# Nanobody replacements against a bacterial aspartyl protease

A methionine on one strand of the target, a bacterial aspartyl protease, offers its flexible, nonpolar side chain to two loops of the starting nanobody. Every structure and outcome here comes from computer prediction, with nothing measured at the bench.

Target sequence: MGMTYIQLKVANPKLARKSVSQRFLVDSGAIYTVAPNSILKRLGIKPHSKRVFTLANGETAERQVGDALFAYRGQMAASPVVFGEKNDSNLLGTVTLESMGFILDPLQRELKTLPMNLVAFR

Starting nanobody: ELQLVESGGGLVQAGGSLTVSCAASGRLSSYATLGWSRQAPGKERELVAVINSNGNTYYADTVKGRFTISRDNAKNTLYLQMNSLKPEDTAMYYCAAITVDDDIKIYWGQGTQVTVSG

Here is the predicted structure of the unmutated complex.
Amino acid sequence: MGMTYIQLKVANPKLARKSVSQRFLVDSGAIYTVAPNSILKRLGIKPHSKRVFTLANGETAERQVGDALFAYRGQMAASPVVFGEKNDSNLLGTVTLESMGFILDPLQRELKTLPMNLVAFR
Amino acid sequence: ELQLVESGGGLVQAGGSLTVSCAASGRLSSYATLGWSRQAPGKERELVAVINSNGNTYYADTVKGRFTISRDNAKNTLYLQMNSLKPEDTAMYYCAAITVDDDIKIYWGQGTQVTVSG
């Protein structure tokens, strides 16, 4: 339906000497976040595994996977990140989104935090 | 400046368990994200586990299912429970507190040595 883009800071969880601000399409249908290979390499993030993905045209493709820190509006999480290739979209996937404690509001097309209230304190 | 001090490291046999702890000079609840990293001899430092301010956790694939990160805000202490230890887990383990001010910044402890003998 409508598109939601946000800017996140991306950093290497091993070094964190610098971060890069990267625009992502929030995609509730994507499990894993995809970021440009170039920014991940610039941050010194190294892949630790490979995964096979089904592309929109039905073909399969193998992509490298590493770990990154993501930060947005004072929330931060580490999550897997897919090393995106030339024609890949930069997607913010549900693993990263939920790890930071956000949900996509489909009616307002914006990220909302889950409320923390006195009921949650124990 | 925030100071982090790890403890609880030691020698343990393969298959054993060990808990490492991290005490802080400031309130850990003031930091968005806390974590553990490790560095084995001759290798780069690697992420082990993270717990963010909303309680969500992340684990490296190499430790998932065996290690548990937790925090006790009342004791101002971060923990890493390590079960089913393997010789490959031998490393210096570092506590981290992570903040998002102008940029992402990580405060590191001095580390505690964990040695797993087979």
């Amino acid at each position: 339906m409508g598109m939601t883009y946000i800017q996140l800071k991306v950093a290497n969880p091993k070094l964190a000497r610098k971060s890069v601000s990267q625009r992502f399409l929030v995609d509730s249908g994507a499990i894993y976040t995809v970021a440009p290979n170039s920014i991940l390499k610039r941050l010194g993030i190294k892949p630790h595994s490979k995964r096979v993905f089904t592309l929109a045209n039905g073909e399969t493709a193998e992509r490298q996977v590493g770990d990154a820190l993501f930060a947005y509006r004072g929330q931060m999480a580490a999550s897997p990140v897919v090393f995106g290739e030339k024609n890949d979209s930069n997607l913010l996937g549900t693993v990263t989104l939920e790890s930071m404690g956000f949900i996509l509001d489909p009616l307002q097309r914006e990220l909302k935090t889950l409320p923390m209230n006195l009921v949650a304190f124990r | 400046e925030l100071q982090l001090v790890e403890s609880g490291g030691g020698l343990v046999q393969a298959g054993g368990s060990l808990t490492v702890s991290c005490a802080a000079s400031g309130r850990l609840s003031s930091y968005a994200t806390l974590g553990w990293s490790r560095q084995a001899p001759g290798k780069e430092r690697e992420l082990v586990a993270v717990i963010n301010s909303n309680g969500n956790t992340y684990y490296a694939d190499t430790v998932k299912g065996r290690f548990t990160i937790s925090r006790d805000n009342a004791k101002n202490t971060l923990y890493l429970q390590m079960n089913s230890l393997k010789p490959e887990d031998t490393a210096m383990y570092y506590c981290a507190a992570i903040t998002v001010d102008d940029d992402i910044k990580i405060y590191w402890g001095q580390g505690t040595q964990v040695t797993v003998s087979g």

Numbering runs sequentially along each chain, without an antibody scheme. The methionine is target M76, touched by binder T33 in CDR1 and by I98, V100 and I104 in CDR3. The binder's CDR2 lies against target A78, S79 and P80 and reaches the helix carrying target E98 and S99.

Each mutant is built from and compared with the template, meaning the best design so far, initially the starting nanobody. All replacements are in the binder, and target residues are marked as such.

## Mutant 1: I98→R/I106→F

What happens when two CDR3 isoleucines become arginine and phenylalanine?

Result: The mutant comes out behind in the prediction. In the template, I98 rests against target L69 and M76, and I106 against target P13 and A16. A charge or a rigid ring may fit these nonpolar spots poorly, but the mutant has no reliable pose to inspect.

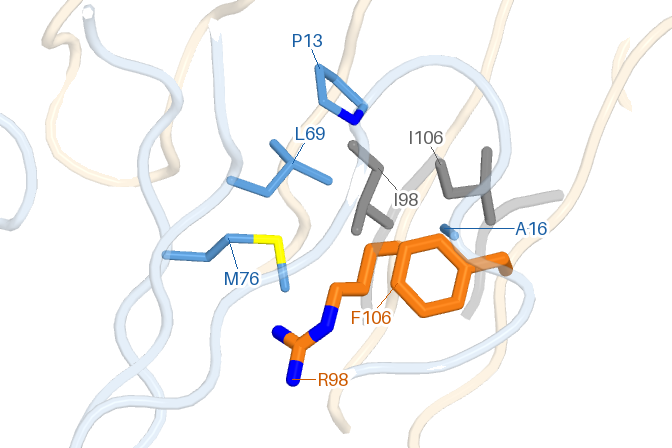
I98→R/I106→F laid onto the template's pose near target P13, A16, L69 and M76, with old side chains gray, new ones orange and target residues blue. Each close-up shows one of several predicted models, with close polar atoms joined by dashes; the text follows the consensus of the predictions, so the two can differ.

## Mutant 2: N56→S/I104→A

How do shorter side chains fare in CDR2 and CDR3?

Result: The prediction puts them behind. N56 hydrogen-bonds to the backbone of target E98, while I104 fits against target A11, A71 and M76. The mutant's placement is uncertain, but serine and alanine may fall short of these partners.

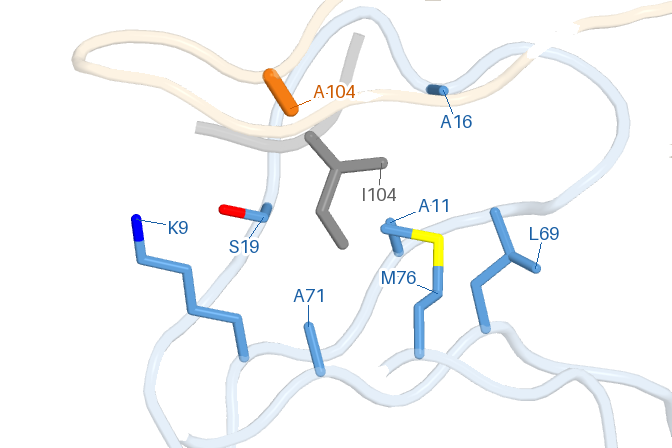
I104→A laid onto the template's pose beside target A11, A71 and M76.

## Mutant 3: A32→N/I98→A

What follows from adding an amide in CDR1 and trimming a CDR3 isoleucine?

Result: This mutant comes out far ahead in the prediction and becomes the template. Where A32 only grazes target G74, N32 hydrogen-bonds to its backbone and leans on target M76. A98 still touches target M76 but gives up target L69, which I106 picks up. The new bond and looser packing in CDR3 may both help, and their shares cannot be separated.

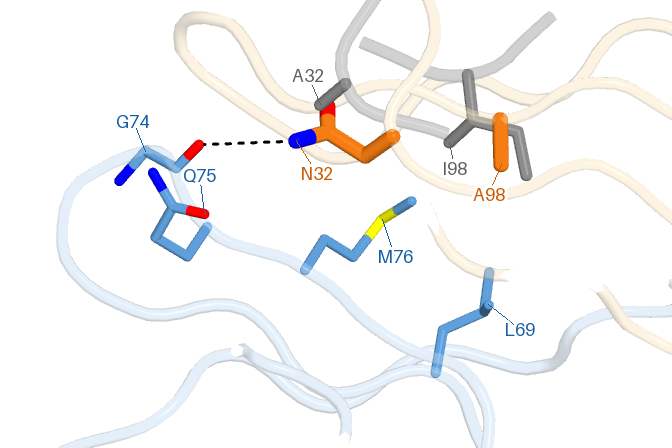
A32→N/I98→A with target L69, G74, Q75 and M76.

## Mutant 4: Y58→A/T99→M

What if CDR2 loses a ring while CDR3 gains a methionine?

Result: The pair falls far behind in the prediction, with no dependable pose. Y58 hydrogen-bonds to target D67 and covers target S79 and P80, a surface alanine cannot span. Since T99 only brushes target M76, the missing ring is the likelier cause.

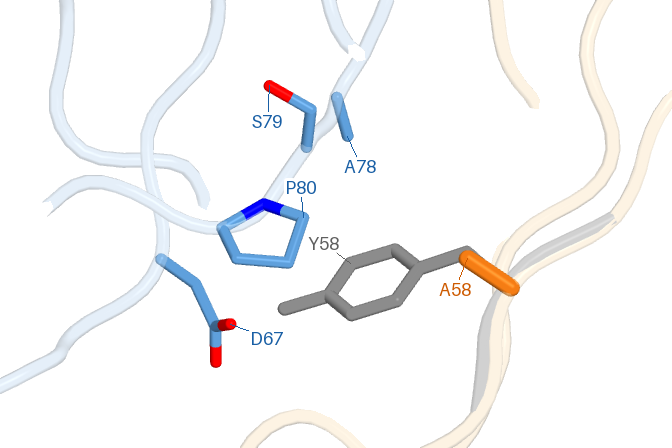
Y58→A laid onto the template's pose near target D67, A78, S79 and P80.

## Mutant 5: N54→F/I106→V

How does a phenylalanine in CDR2 combine with a valine in CDR3?

Result: The combination lands far behind in the prediction. N54 hydrogen-bonds to the backbone of target E98 and S99, which a phenyl ring cannot do. Valine also shortens the side chain lying against target P13 and L69. Either loss could matter, and the new contacts are unresolved.

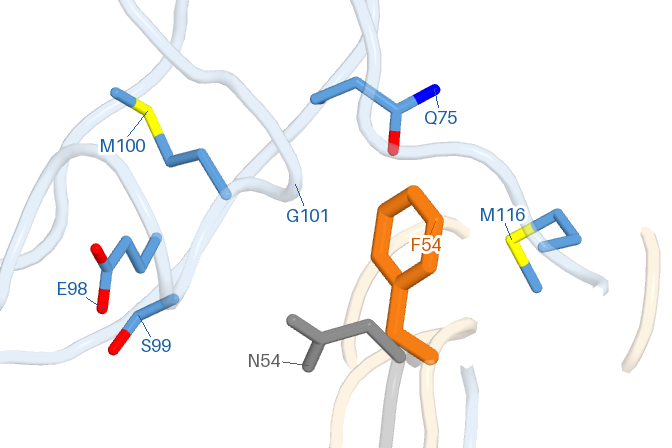
N54→F with target Q75, E98, S99 and M100.

## Mutant 6: N52→I/T99→F

What comes of making a polar residue nonpolar in both CDR2 and CDR3?

Result: The prediction leaves this mutant far behind, without a settled pose. N52 touches target A77 and hydrogen-bonds to the backbone of target A78. Isoleucine is similar in size but may leave that backbone without a partner, while F99 adds bulk at a marginal contact.

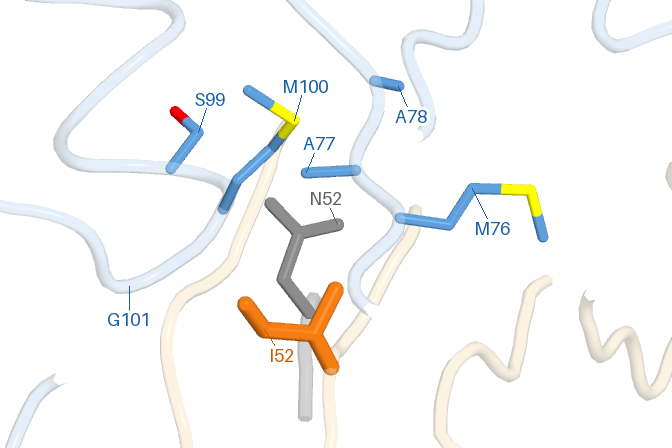
N52→I with target M76, A77, A78 and S99.

## Mutant 7: D103→Q/I104→L

How do two chemically modest replacements at neighbouring CDR3 positions compare with the template?

Result: They come out far behind in the prediction. D103 hydrogen-bonds to target S19, and I104 nestles among target A11, L69, A71 and M76. Glutamine changes reach and charge, and leucine moves the branch point. Either might spoil a close fit, though no trustworthy pose shows how.

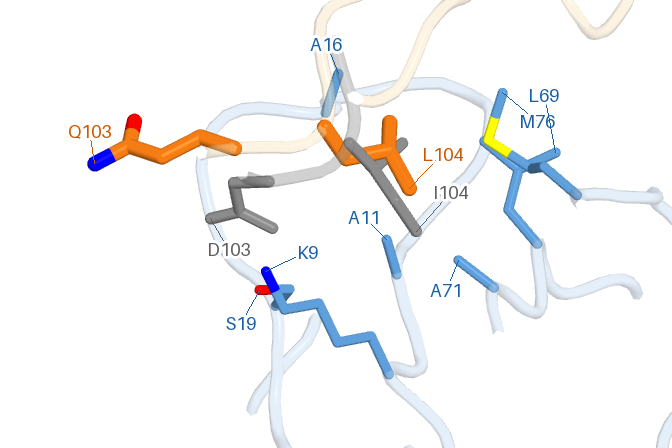
D103→Q/I104→L with target A11, S19, L69, A71 and M76.

## Mutant 8: Y58→K/T99→D

What do a positive charge in CDR2 and a negative one in CDR3 do?

Result: Together they put the mutant far behind in the prediction. Lysine could in principle pair with target D67, but no convincing complex emerges. Its thin chain probably substitutes poorly for a ring lying on target S79 and P80, and D99 brings charge near target M76.

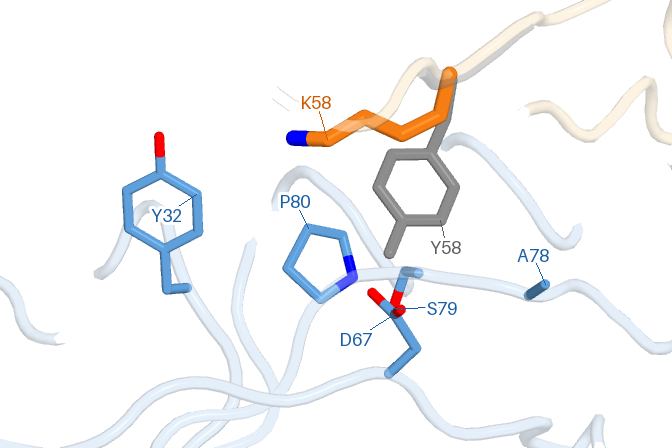
Y58→K laid onto the template's pose beside target D67, S79 and P80.

## Mutant 9: D103→S/I104→L

What if the CDR3 leucine has serine as its neighbour?

Result: This version also finishes far behind in the prediction and cannot be placed reliably. Serine may be too short to inherit the bond from D103 to target S19. Suspicion falls on the leucine shared with mutant 7, but both mutants also remove the aspartate.

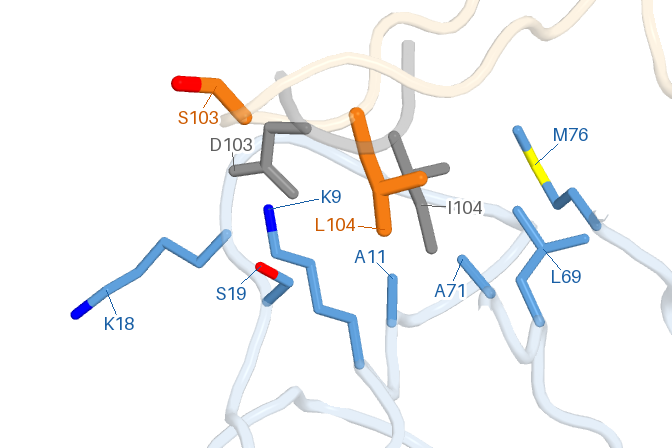
D103→S/I104→L with target A11, K18, S19 and M76.

## Mutant 10: N54→D/Y58→K

How does the design respond to opposite charges within CDR2?

Result: It drops far behind in the prediction, its pose undetermined. Unlike N54, aspartate cannot donate hydrogen bonds to the backbone at target E98 and S99. Lysine again removes the ring beside target D67 and P80, so there are two plausible causes.

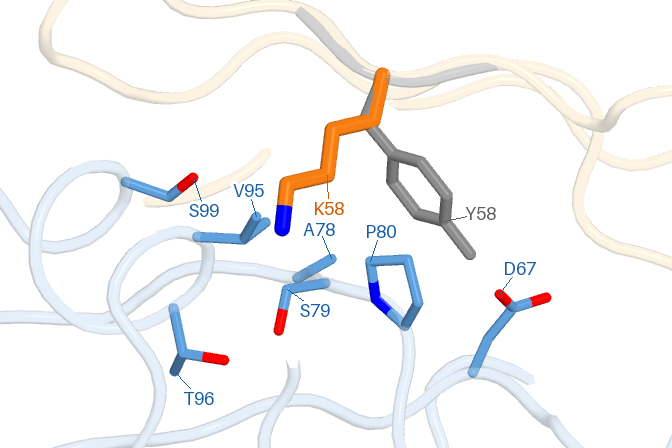
Y58→K laid onto the template's pose near target D67, P80 and S99.

## Mutant 11: N32→Y/A98→Y

What is the effect of a tyrosine in each of CDR1 and CDR3?

Result: The mutant comes out ahead in the prediction, and both tyrosines enter the template. Whereas A98 touches only target M76, Y98 spans target P13, L69 and M76 and hydrogen-bonds to the proline's backbone. Y32 loses the contacts of N32 and makes no lasting ones, which suggests, without proving, that the gain comes from position 98. Elsewhere, N52 gains a bond to the backbone of target M76.

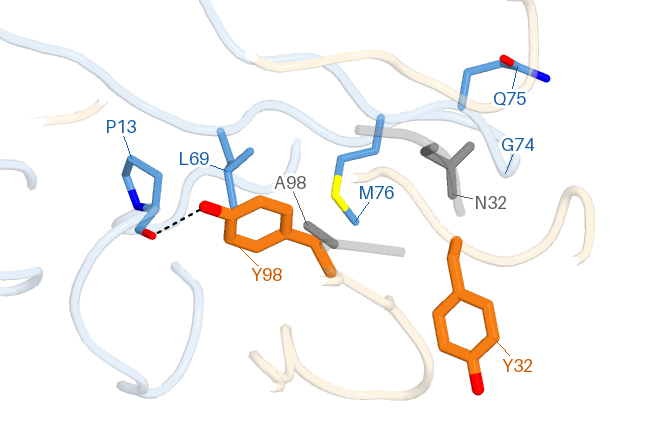
N32→Y/A98→Y with target P13, L69, G74 and M76.

## Mutant 12: Y98→F/I106→D

What happens when CDR3 gives up a hydroxyl and takes on a carboxylate?

Result: The prediction places the mutant far behind and offers no firm pose. Phenylalanine cannot keep the side-chain bond from Y98 to the backbone of target P13. Aspartate puts charge where I106 now meets target L15 and A16, probably an unfavourable place to shed water.

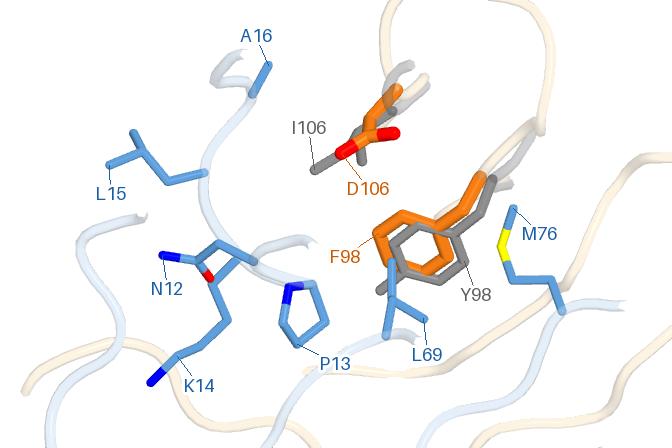
Y98→F/I106→D laid onto the template's pose near target P13, L15, A16, L69 and M76.

## Mutant 13: Y98→W/D103→H

How do tryptophan and histidine fare in CDR3?

Result: They end up far behind in the prediction. W98 keeps the same partners as tyrosine, including the backbone of target P13. H103, however, loses the salt bridge that D103 makes with target K18 in this template, and N52 loses its bond to target M76. These polar losses may explain the outcome, although a cost from the larger ring remains possible.

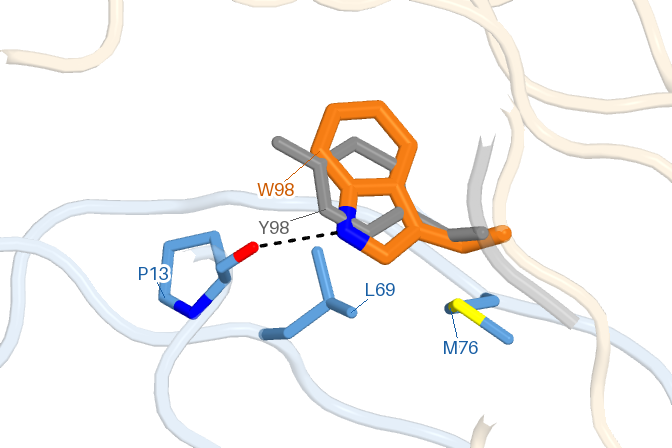
Y98→W with target P13, L69 and M76.

## Mutant 14: V50→W/N54→H

What do the same two ring types do in CDR2?

Result: This mutant trails far behind in the prediction. W50 adds target A77 to valine's contact with target A78, and H54 keeps the bond that N54 now makes to target Q75, so the direct contacts explain little. The added bulk may displace neighbours: N52 loses its bond to target M76, Y58 leaves target A78, and L47 leaves target D67.

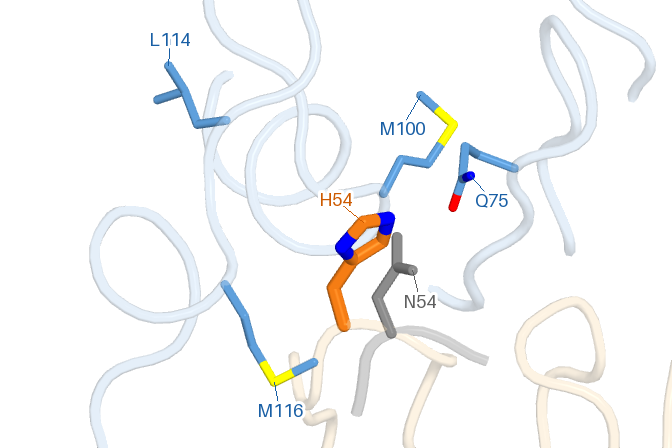
N54→H with target Q75, M100, L114 and M116.

## Mutant 15: T33→A/Y58→F

What if CDR1 and CDR2 each lose a hydroxyl?

Result: The prediction puts this mutant ahead, making it the template. A33 touches target M76 as threonine does. F58 gives up the hydrogen bond to target D67 but still lies across target D67, A78, S79 and P80, suggesting that the ring matters more than its hydroxyl. Y32 now settles against target G74 and M76, perhaps because alanine leaves room, while V100 eases off target M76 and D102 loses its backbone bond to target K9.

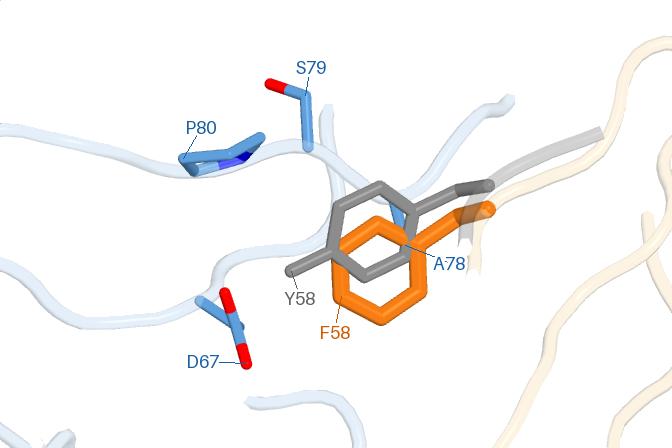
Y58→F with target D67, A78, S79 and P80.

## Mutant 16: V50→K/S53→T

How does CDR2 respond to a lysine and an extra methyl group?

Result: The mutant comes out far behind in the prediction, with no credible placement. V50 sits against target A78, whereas S53 scarcely reaches target Q75. A long, charged side chain in valine's nonpolar spot seems the more probable difficulty.

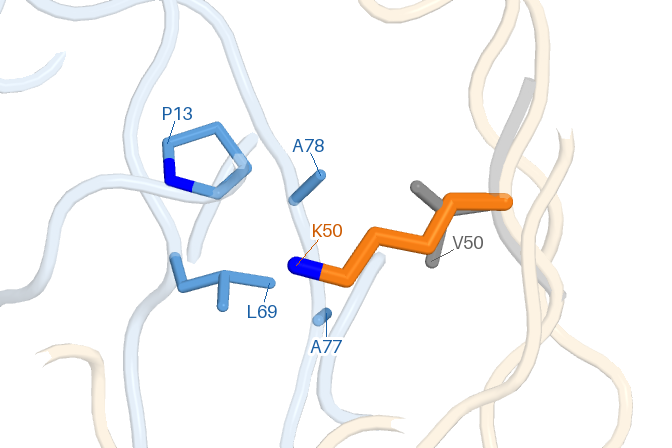
V50→K laid onto the template's pose near target P13, L69, A77 and A78.

## Mutant 17: A33→W/N56→Q

What follows from a large ring in CDR1 and a longer amide in CDR2?

Result: In the prediction, the pair is far behind. W33 extends beyond target M76 to target A77 and A78, but Y32 loses its contact with the methionine. Q56 keeps the backbone bond to target E98 while losing the bond and packing that N56 has with target S99. Crowding and mismatched amide length may both contribute.

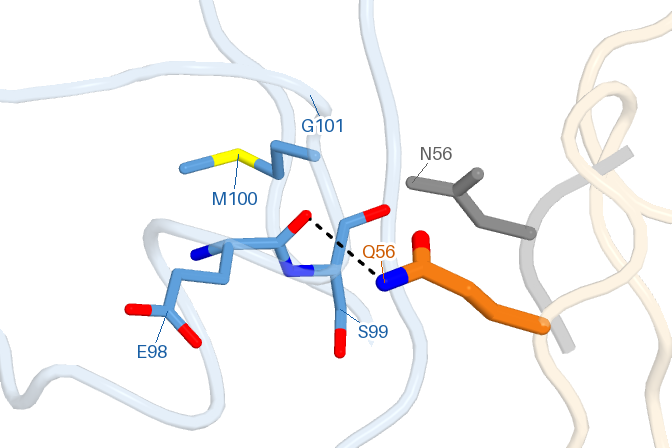
N56→Q with target E98, S99, M100 and G101.

## Mutant 18: N52→I/I104→V

How does isoleucine in CDR2 combine with valine in CDR3?

Result: This combination sits far behind in the prediction. I52 touches target A77 and M100 but forfeits asparagine's bonds to the backbone of target M76 and S99, and N54 loses its bond to target Q75. V104 retains target A11 and M76 but no longer reaches target S19. The added nonpolar contact apparently cannot repay these losses.

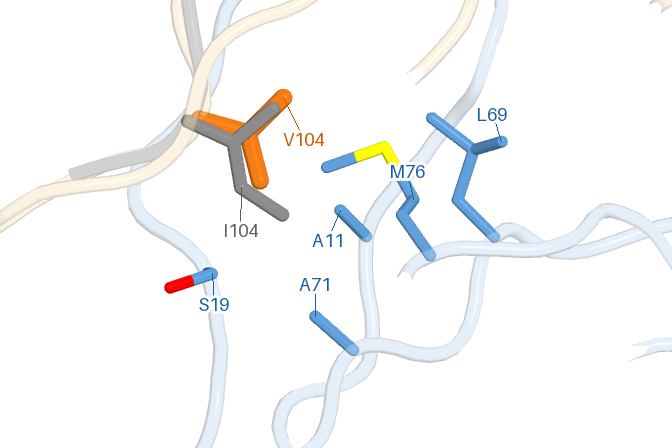
I104→V with target A11, S19, L69, A71 and M76.

## Mutant 19: A33→Y/V100→I

What comes of enlarging one side chain in CDR1 and another in CDR3?

Result: The prediction ranks the mutant far behind. Y33 keeps alanine's contact with target M76 and bonds to the backbone of target G74, while I100 meets target A71 and M76 more fully than valine. Yet Y32 loses target G74 and M76, and N54 loses its bond to target Q75. As in mutant 17, bulk at position 33 seems to come at its neighbour's expense.

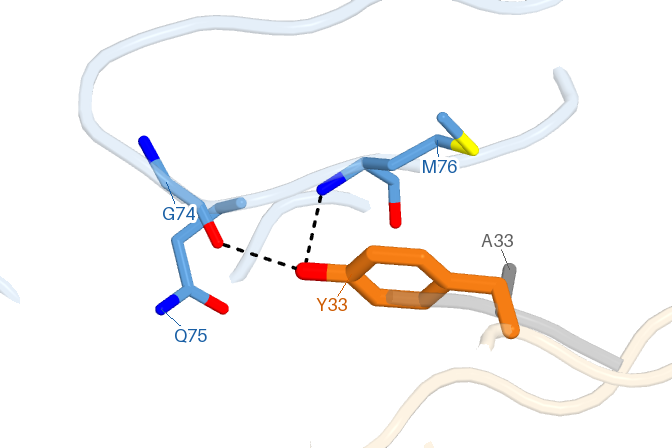
A33→Y with target G74, Q75 and M76.

## A32→Y/T33→A/Y58→F/I98→Y together

The best design overall is mutant 15, which differs from the start by these four replacements. It comes out far ahead of the start in the prediction, and its interface is modelled with confidence.

Final nanobody: ELQLVESGGGLVQAGGSLTVSCAASGRLSSYYALGWSRQAPGKERELVAVINSNGNTFYADTVKGRFTISRDNAKNTLYLQMNSLKPEDTAMYYCAAYTVDDDIKIYWGQGTQVTVSG

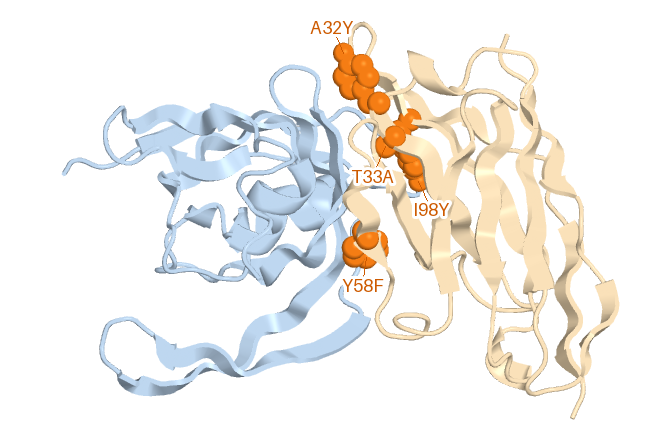
The whole final complex, with the target pale blue, the binder pale orange and side chains that differ from the start as orange spheres.

## What this target wants from a binder

The predictions favor a fitted, largely nonpolar surround for target M76, formed by binder Y32, A33, Y98 and I104. Position 33 does best small, and position 104 as isoleucine. Tyrosine suits position 98, where it can both cover nonpolar surface and bond to the backbone of target P13. Farther out, the favored residues are an aromatic ring at 58, with no hydroxyl required, a compact valine at 50 and isoleucine at 106.

Around this packing, the predictions favor short polar side chains: asparagines at 52, 54 and 56 for target Q75 and the backbone of target M76, E98 and S99, and aspartate at 103 for target K18 and S19. Framework E44 and D61 add modelled salt bridges to target K46 and R51, though neither is varied.

Designs fall behind when they carry charge at 50, 58, 98 or 106, large rings at 33 or 50, or substitutes for those asparagines or D103, even where new contacts appear. Because every mutant pairs two replacements, each single-position preference remains an inference.